A surface crowded with arginines and lysines poses an awkward chemical problem: a binder has to compete with water for long, flexible, charged side chains while finding enough nonpolar area to bury. The site on UPF0235 protein H2LOC_003170, from Methylocystaceae, was of this kind, with charged strands bordered by loops containing glycine and proline. All structures and binding outcomes here were in silico predictions, not measurements.

The target sequence was: MAEPQAAWIAESDGVALWLRLTPKGGRDALEGVEQLSDGRSVVKARVRAAPEDGRANAALVELVAKALDTSKSAVSVVGGHTSRVKKLFIAGDAARIVKALAARLTPENH

The starting design, an 82-residue helical minibinder, was: SPLSPAERRAYEREATRAARESLILAYRMEREGATEAQERRLDDLMDRVDDIAEVLGVDFERVYKEAKPLAARALERMDRQQ

Backbone model:
Amino acid sequence: MAEPQAAWIAESDGVALWLRLTPKGGRDALEGVEQLSDGRSVVKARVRAAPEDGRANAALVELVAKALDTSKSAVSVVGGHTSRVKKLFIAGDAARIVKALAARLTPENH
Amino acid sequence: SPLSPAERRAYEREATRAARESLILAYRMEREGATEAQERRLDDLMDRVDDIAEVLGVDFERVYKEAKPLAARALERMDRQQ
Repeated sequence: MAEPQAAWIAESDGVALWLRLTPKGGRDALEGVEQLSDGRSVVKARVRAAPEDGRANAALVELVAKALDTSKSAVSVVGGHTSRVKKLFIAGDAARIVKALAARLTPENH
Repeated sequence: SPLSPAERRAYEREATRAARESLILAYRMEREGATEAQERRLDDLMDRVDDIAEVLGVDFERVYKEAKPLAARALERMDRQQ
């Protein structure tokens, strides 16, 4: 597969999701899709938690799970553990997850 | 073009300054509740740190960790002056 340009990509058993996370950001929120300077699209996110000891990553997993009405165990950080740009994987029905992401994060709602 | 040693040091100082300021701002946001203006400022500071980290070839978390003791000292001074 070519380098991803979209913020999420459907796979056979779930969805890959790229985000840029602001730790210690004052609230927990998904803030829509933004484009990075290198052309990649990511979901902008913020959490209150500090970045150390996996706390911001754990908060992000919880935030995404709640936003998609799925269990925390279905959501995992699969890349970018010490970076602001993170790759998550969300296990489940890919078509439903993509629809949920699009519904929450399309430009018309932000 | 590759960075000169002087250019590299200047970027390092700027990244540290931005990260320190972001930590001080985040502390205030946590205590007082974040305003939209504070969130925009924090985003700008974090974006600046990201941009410089990319130029320097270092991780965001490393810059953040190096700035923590500097932010802590600044917050401590501010508390004593109140």

The binder's second helix set Glu39, Asp43, Asp47 and Asp50 against the target's Arg20, Arg27, Lys44, Arg46 and Arg84. Its first helix touched target Lys24, and its third lay across the loops carrying Pro23, Pro51 and Thr82. Each round made one replacement in the incumbent, the best design so far, and was judged against it.

Round 1 tried M46L, which was predicted to be neutral. In the binder's second helix, Met46 had packed against target Thr22 and Arg84 and formed a backbone hydrogen bond with the latter. Leucine kept only the Arg84 packing, and binder Leu42 lost touch with target Gly25. These losses apparently cost little, and the starting design stayed.

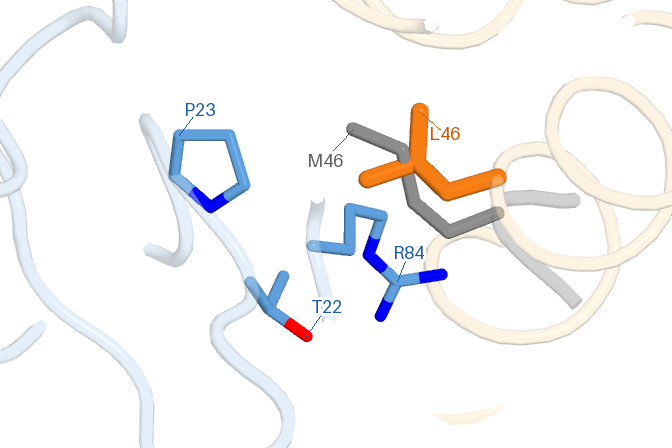
M46L beside target Thr22, Pro23 and Arg84, with the old side chain in gray, the new one in orange and target residues in blue. Throughout, dashed lines are the polar contacts of just the one model drawn; a bond that most other predictions lack is treated as absent in the text.

In round 2, E30W made predicted binding far weaker. Glu30, in the binder's first helix, had only grazed target Arg48, and with tryptophan the binder could not be placed with confidence. A bulky ring may have been hard to accommodate there, but no reliable geometry was available to show it.

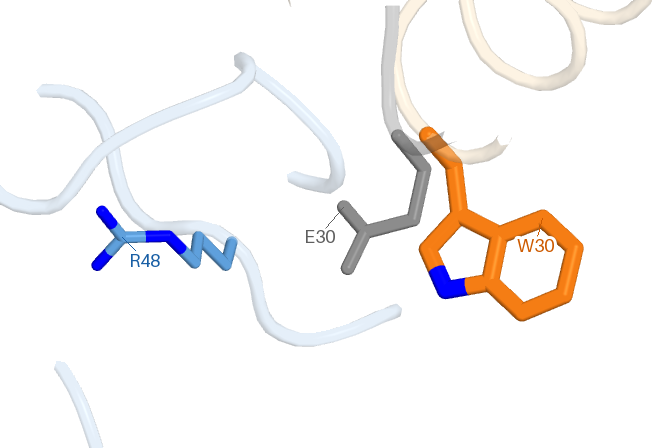
E30W shown with target Arg48.

L42Q, in round 3, was predicted to boost binding. Leu42 of the binder's second helix had rested on target Thr22 and Gly25. Glutamine kept the Thr22 packing and hydrogen-bonded to the target's Lys24 backbone and to Arg46. An amide probably suited this spot because it could satisfy polar groups that leucine could only cover. This design became the incumbent.

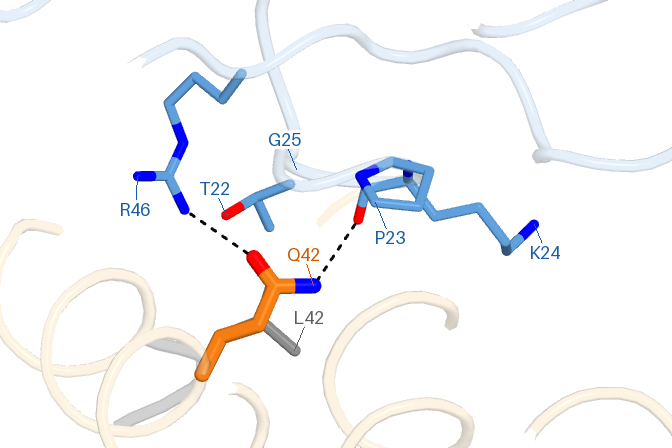
L42Q among target Thr22, Pro23, Lys24, Gly25 and Arg46.

Round 4 returned to M46L, now alongside Gln42, and the result was expected to be a stronger binder. Methionine and leucine made the same packing contact and backbone hydrogen bond with target Arg84, while binder Glu61 gained contact with target Pro51. In this background Met46 had no Thr22 contact to lose, which might explain the difference from round 1, though the contacts did not settle it. Leu46 was carried forward with Gln42.

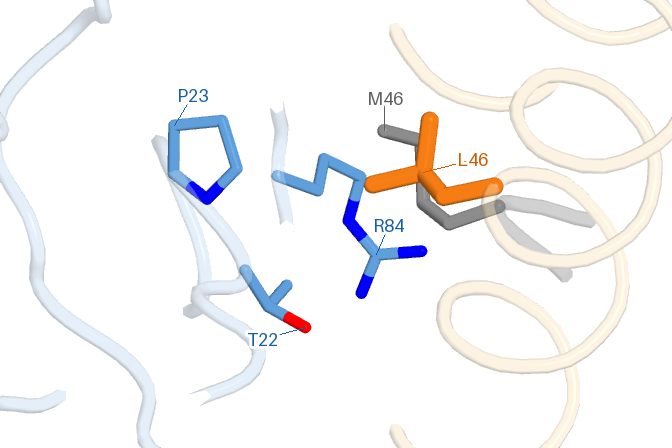
M46L in the Gln42 design, with target Thr22, Pro23 and Arg84.

With L75F in round 5, predicted binding was essentially unchanged. Neither side chain at this position in the binder's third helix made a lasting contact with the target, so the ring presumably had nothing to contribute. Leu75 stayed.

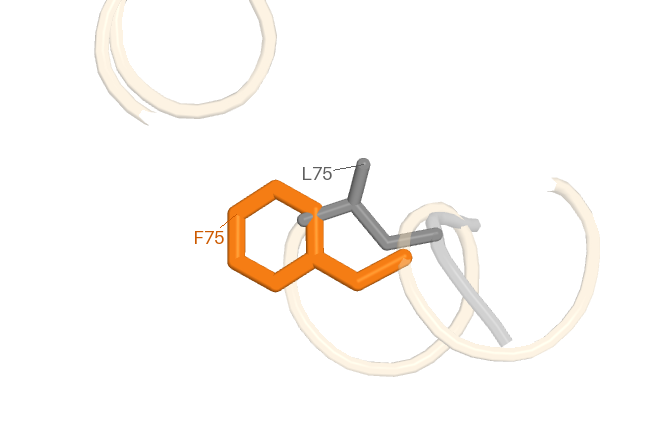
L75F, with no target residue near enough to be drawn.

E39W was computed to be unfavorable in round 6. Glu39, in the binder's second helix, had formed a salt bridge with target Arg27 and packed on Arg46, although it also sat near the like-charged target Glu31. Tryptophan packed on both arginines but gave up the salt bridge. New contacts from binder Leu23 to target Lys24 and from binder Glu30 to target Arg48 evidently did not compensate.

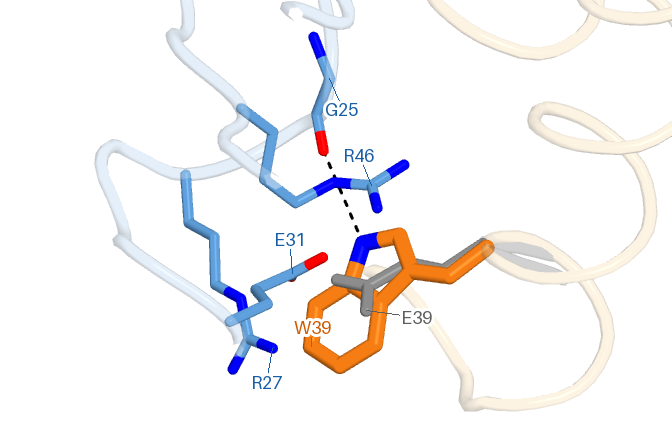
E39W beside target Gly25, Arg27, Glu31 and Arg46.

Round 7 brought F60Q, which was predicted to diminish binding sharply. From the binder's third helix, Phe60 had packed against target Pro23 and Arg84, the kind of flat surfaces that suit an aromatic ring. The glutamine variant gave no trustworthy binding mode, so its contacts could not be interpreted.

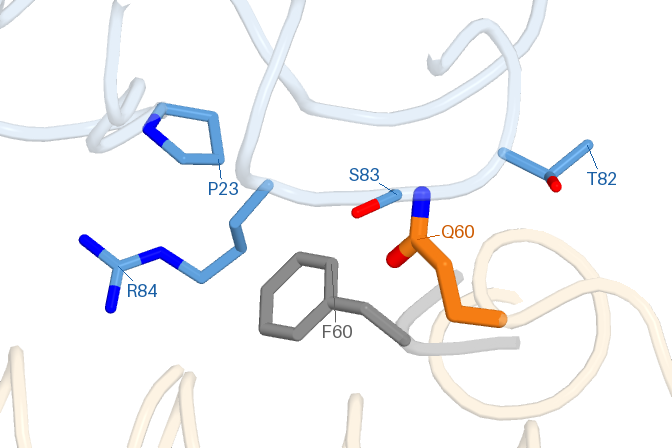
F60Q with target Pro23, Thr82, Ser83 and Arg84.

F60A, in round 8, was expected to be a much weaker binder. Alanine made no persistent target contact, and the damage spread: binder Glu61 left target Pro51 and Thr82, and binder Tyr64 left Pro51, although Leu46 gained target Thr22. Together, the two replacements suggested that the phenyl ring anchored this part of the third helix.

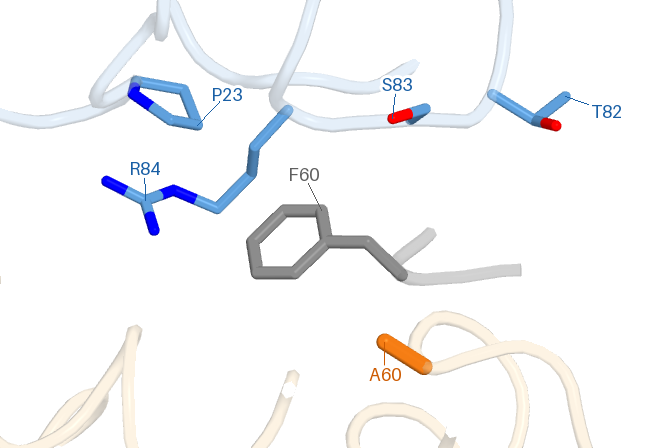
F60A with target Pro23, Thr82, Ser83 and Arg84.

In round 9, the charge reversal E39K was predicted to be deleterious. Lysine formed a salt bridge with target Glu31 and still packed on Arg46, but it now faced Arg27 with a like charge. Binder Leu23 and Tyr64 gained target Lys24, and Glu30 paired with target Arg48. Even so, pairing with Arg27 seemed more valuable than pairing with Glu31.

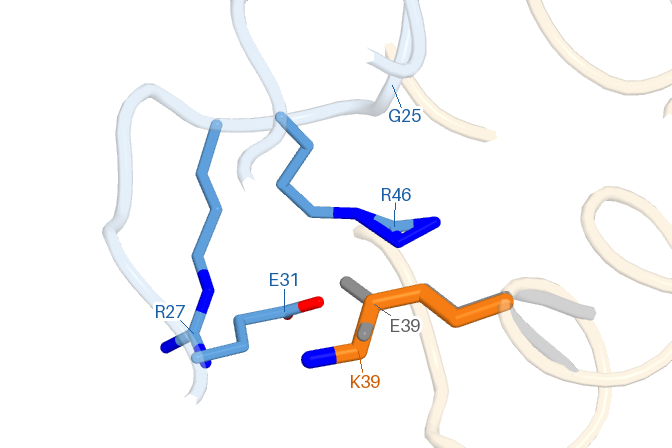
E39K beside target Gly25, Arg27, Glu31 and Arg46.

K68R left predicted binding about the same in round 10. Lys68, in the binder's third helix, had both packed on target Glu52 and formed a salt bridge with it. Arginine preserved the bridge without the packing, while binder Tyr64 picked up target Lys24. The exchange looked roughly even, and the incumbent stood.

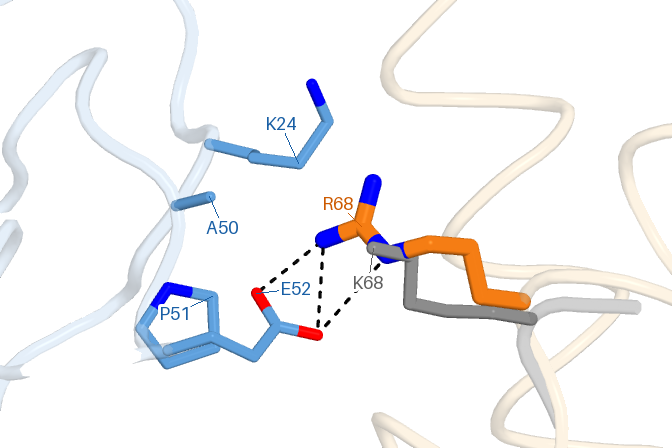
K68R near target Lys24, Ala50, Pro51 and Glu52.

Round 11, D59S, was computed to make little difference. Asp59, in the loop before the binder's third helix, had hydrogen-bonded to target Thr82 and packed against it, whereas serine only brushed it. That bond was probably worth little over what water could supply. Asp59 remained.

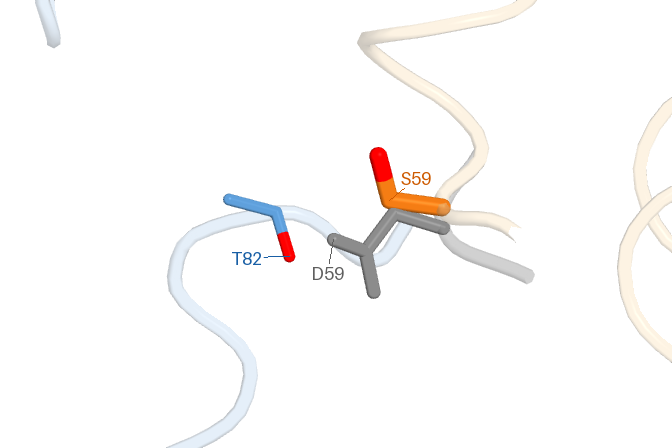
D59S next to target Thr82.

Predicted binding was weaker with Y64Q in round 12. Tyr64, a turn beyond Phe60 on the binder's third helix, had packed on target Pro51, and glutamine held no stable contact. Aromatic faces pack well against proline rings, and a flexible amide was presumably a poor substitute.

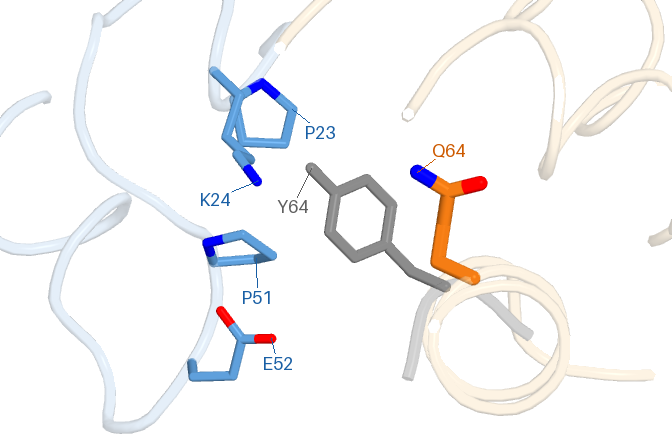
Y64Q among target Pro23, Lys24, Pro51 and Glu52.

E39D, in round 13, was predicted to diminish binding. Aspartate kept the salt bridge to target Arg27, added one to Arg46 and remained near Glu31. Elsewhere, binder Leu23, Phe60 and Tyr64 gained target Lys24, Pro51 and Glu52, respectively, so the contacts did not explain the decline. Since tryptophan and lysine had also fallen short, this position perhaps needed glutamate's reach as well as its charge.

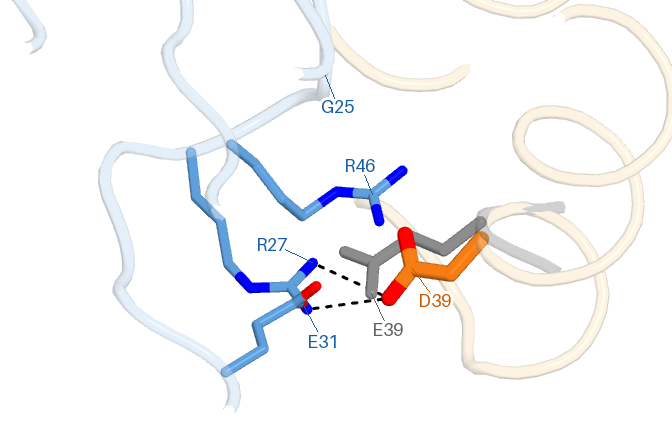
E39D beside target Gly25, Arg27, Glu31 and Arg46.

In round 14, K68M was predicted to be neutral. Methionine retained the packing on target Glu52 without the salt bridge, while binder Leu23 gained target Lys24 and Tyr64 gained Pro23 and Lys24. With arginine also tolerated, either the charge mattered little or the new packing offset its loss. Lys68 was kept.

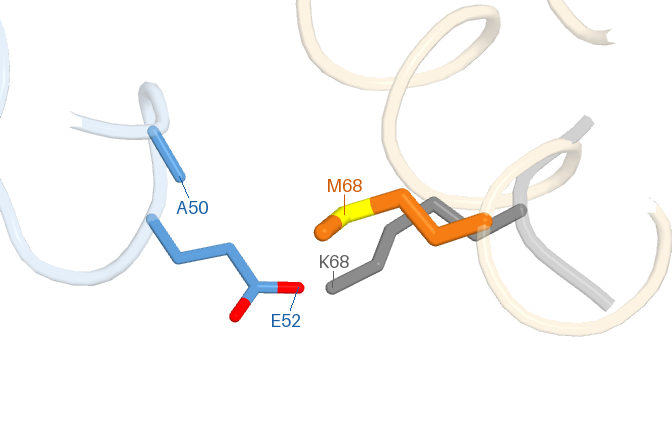
K68M with target Ala50 and Glu52.

A26Q was computed to be strongly unfavorable in round 15. Like Ala26 in the binder's first helix, glutamine packed on target Lys24, and it added hydrogen bonds to the backbone of Gly25 and Gly26. Binder Met29 and Leu46 also gained target Gly26 and Pro23, respectively. However, binder Gln42 lost its Thr22 packing and its hydrogen bond to target Arg46, and Asp50 lost its salt bridge to target Arg84. The larger side chain probably shifted the binder, trading established interactions for poorer ones.

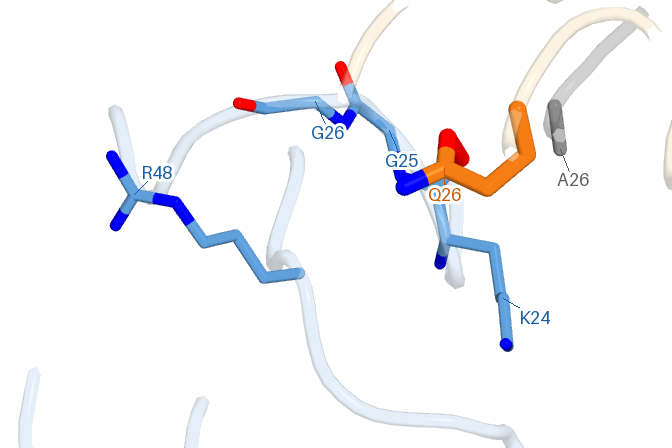
A26Q against target Lys24, Gly25, Gly26 and Arg48.

Round 16 tried E61L, and predicted binding was stronger. Glu61, in the binder's third helix, had packed on target Pro51 and Thr82 without forming a salt bridge. Leucine kept that packing, its main chain hydrogen-bonded to that of Thr82, and binder Lys65 gained target Glu52. Removing an unpaired charge from a largely nonpolar contact plausibly let the helix settle more snugly. Leu61 joined the incumbent.

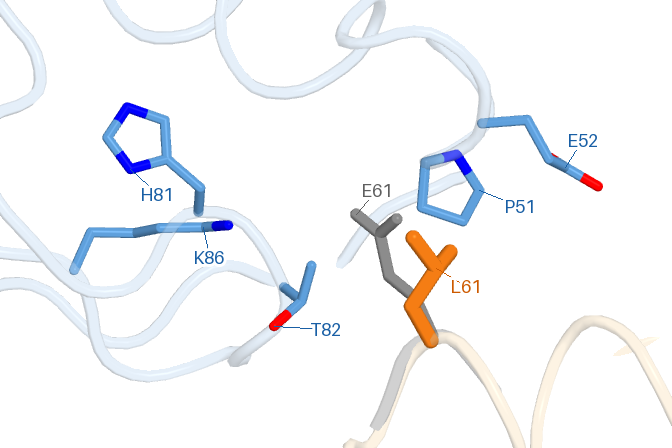
E61L with target Pro51, Glu52, His81, Thr82 and Lys86.

The best design overall carried L42Q, M46L and E61L. Its interface was modelled with confidence, and its predicted binding was far stronger than that of the starting design.

Its sequence was: SPLSPAERRAYEREATRAARESLILAYRMEREGATEAQERRQDDLLDRVDDIAEVLGVDFLRVYKEAKPLAARALERMDRQQ

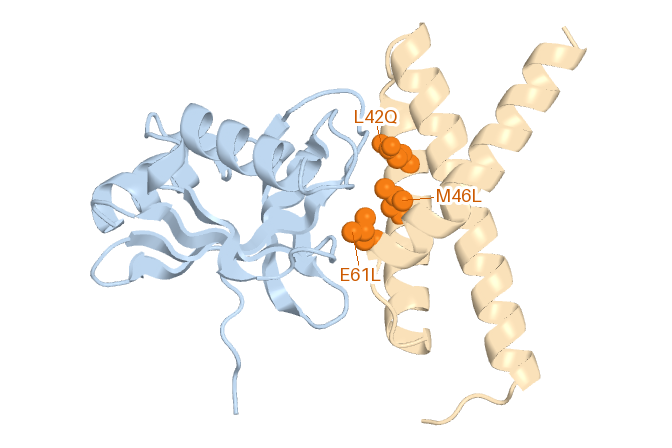
The whole final complex, with the target in pale blue, the binder in pale orange and side chains that differ from the start as orange spheres.

The predictions favored a binder that met this target's charged strands with acids and its prolines with nonpolar side chains. On the second helix, that meant glutamate at 39 for target Arg27 and Arg46, glutamine at 42 for the Lys24 backbone and Arg46, and, once that glutamine was present, leucine at 46 against Arg84. Binder Asp43, Asp47 and Asp50 supplied further salt bridges, although their importance went untested. On the third helix, the preferred residues were Phe60 against target Pro23 and Arg84, Leu61 against Pro51 and Thr82, and Tyr64 against Pro51. Binder positions 59, 68 and 75 tolerated the replacements tried. The predictions argued against giving up either aromatic ring, adding bulk at binder positions 26 or 30, and shortening Glu39 or removing its negative charge, even when a replacement brought new contacts.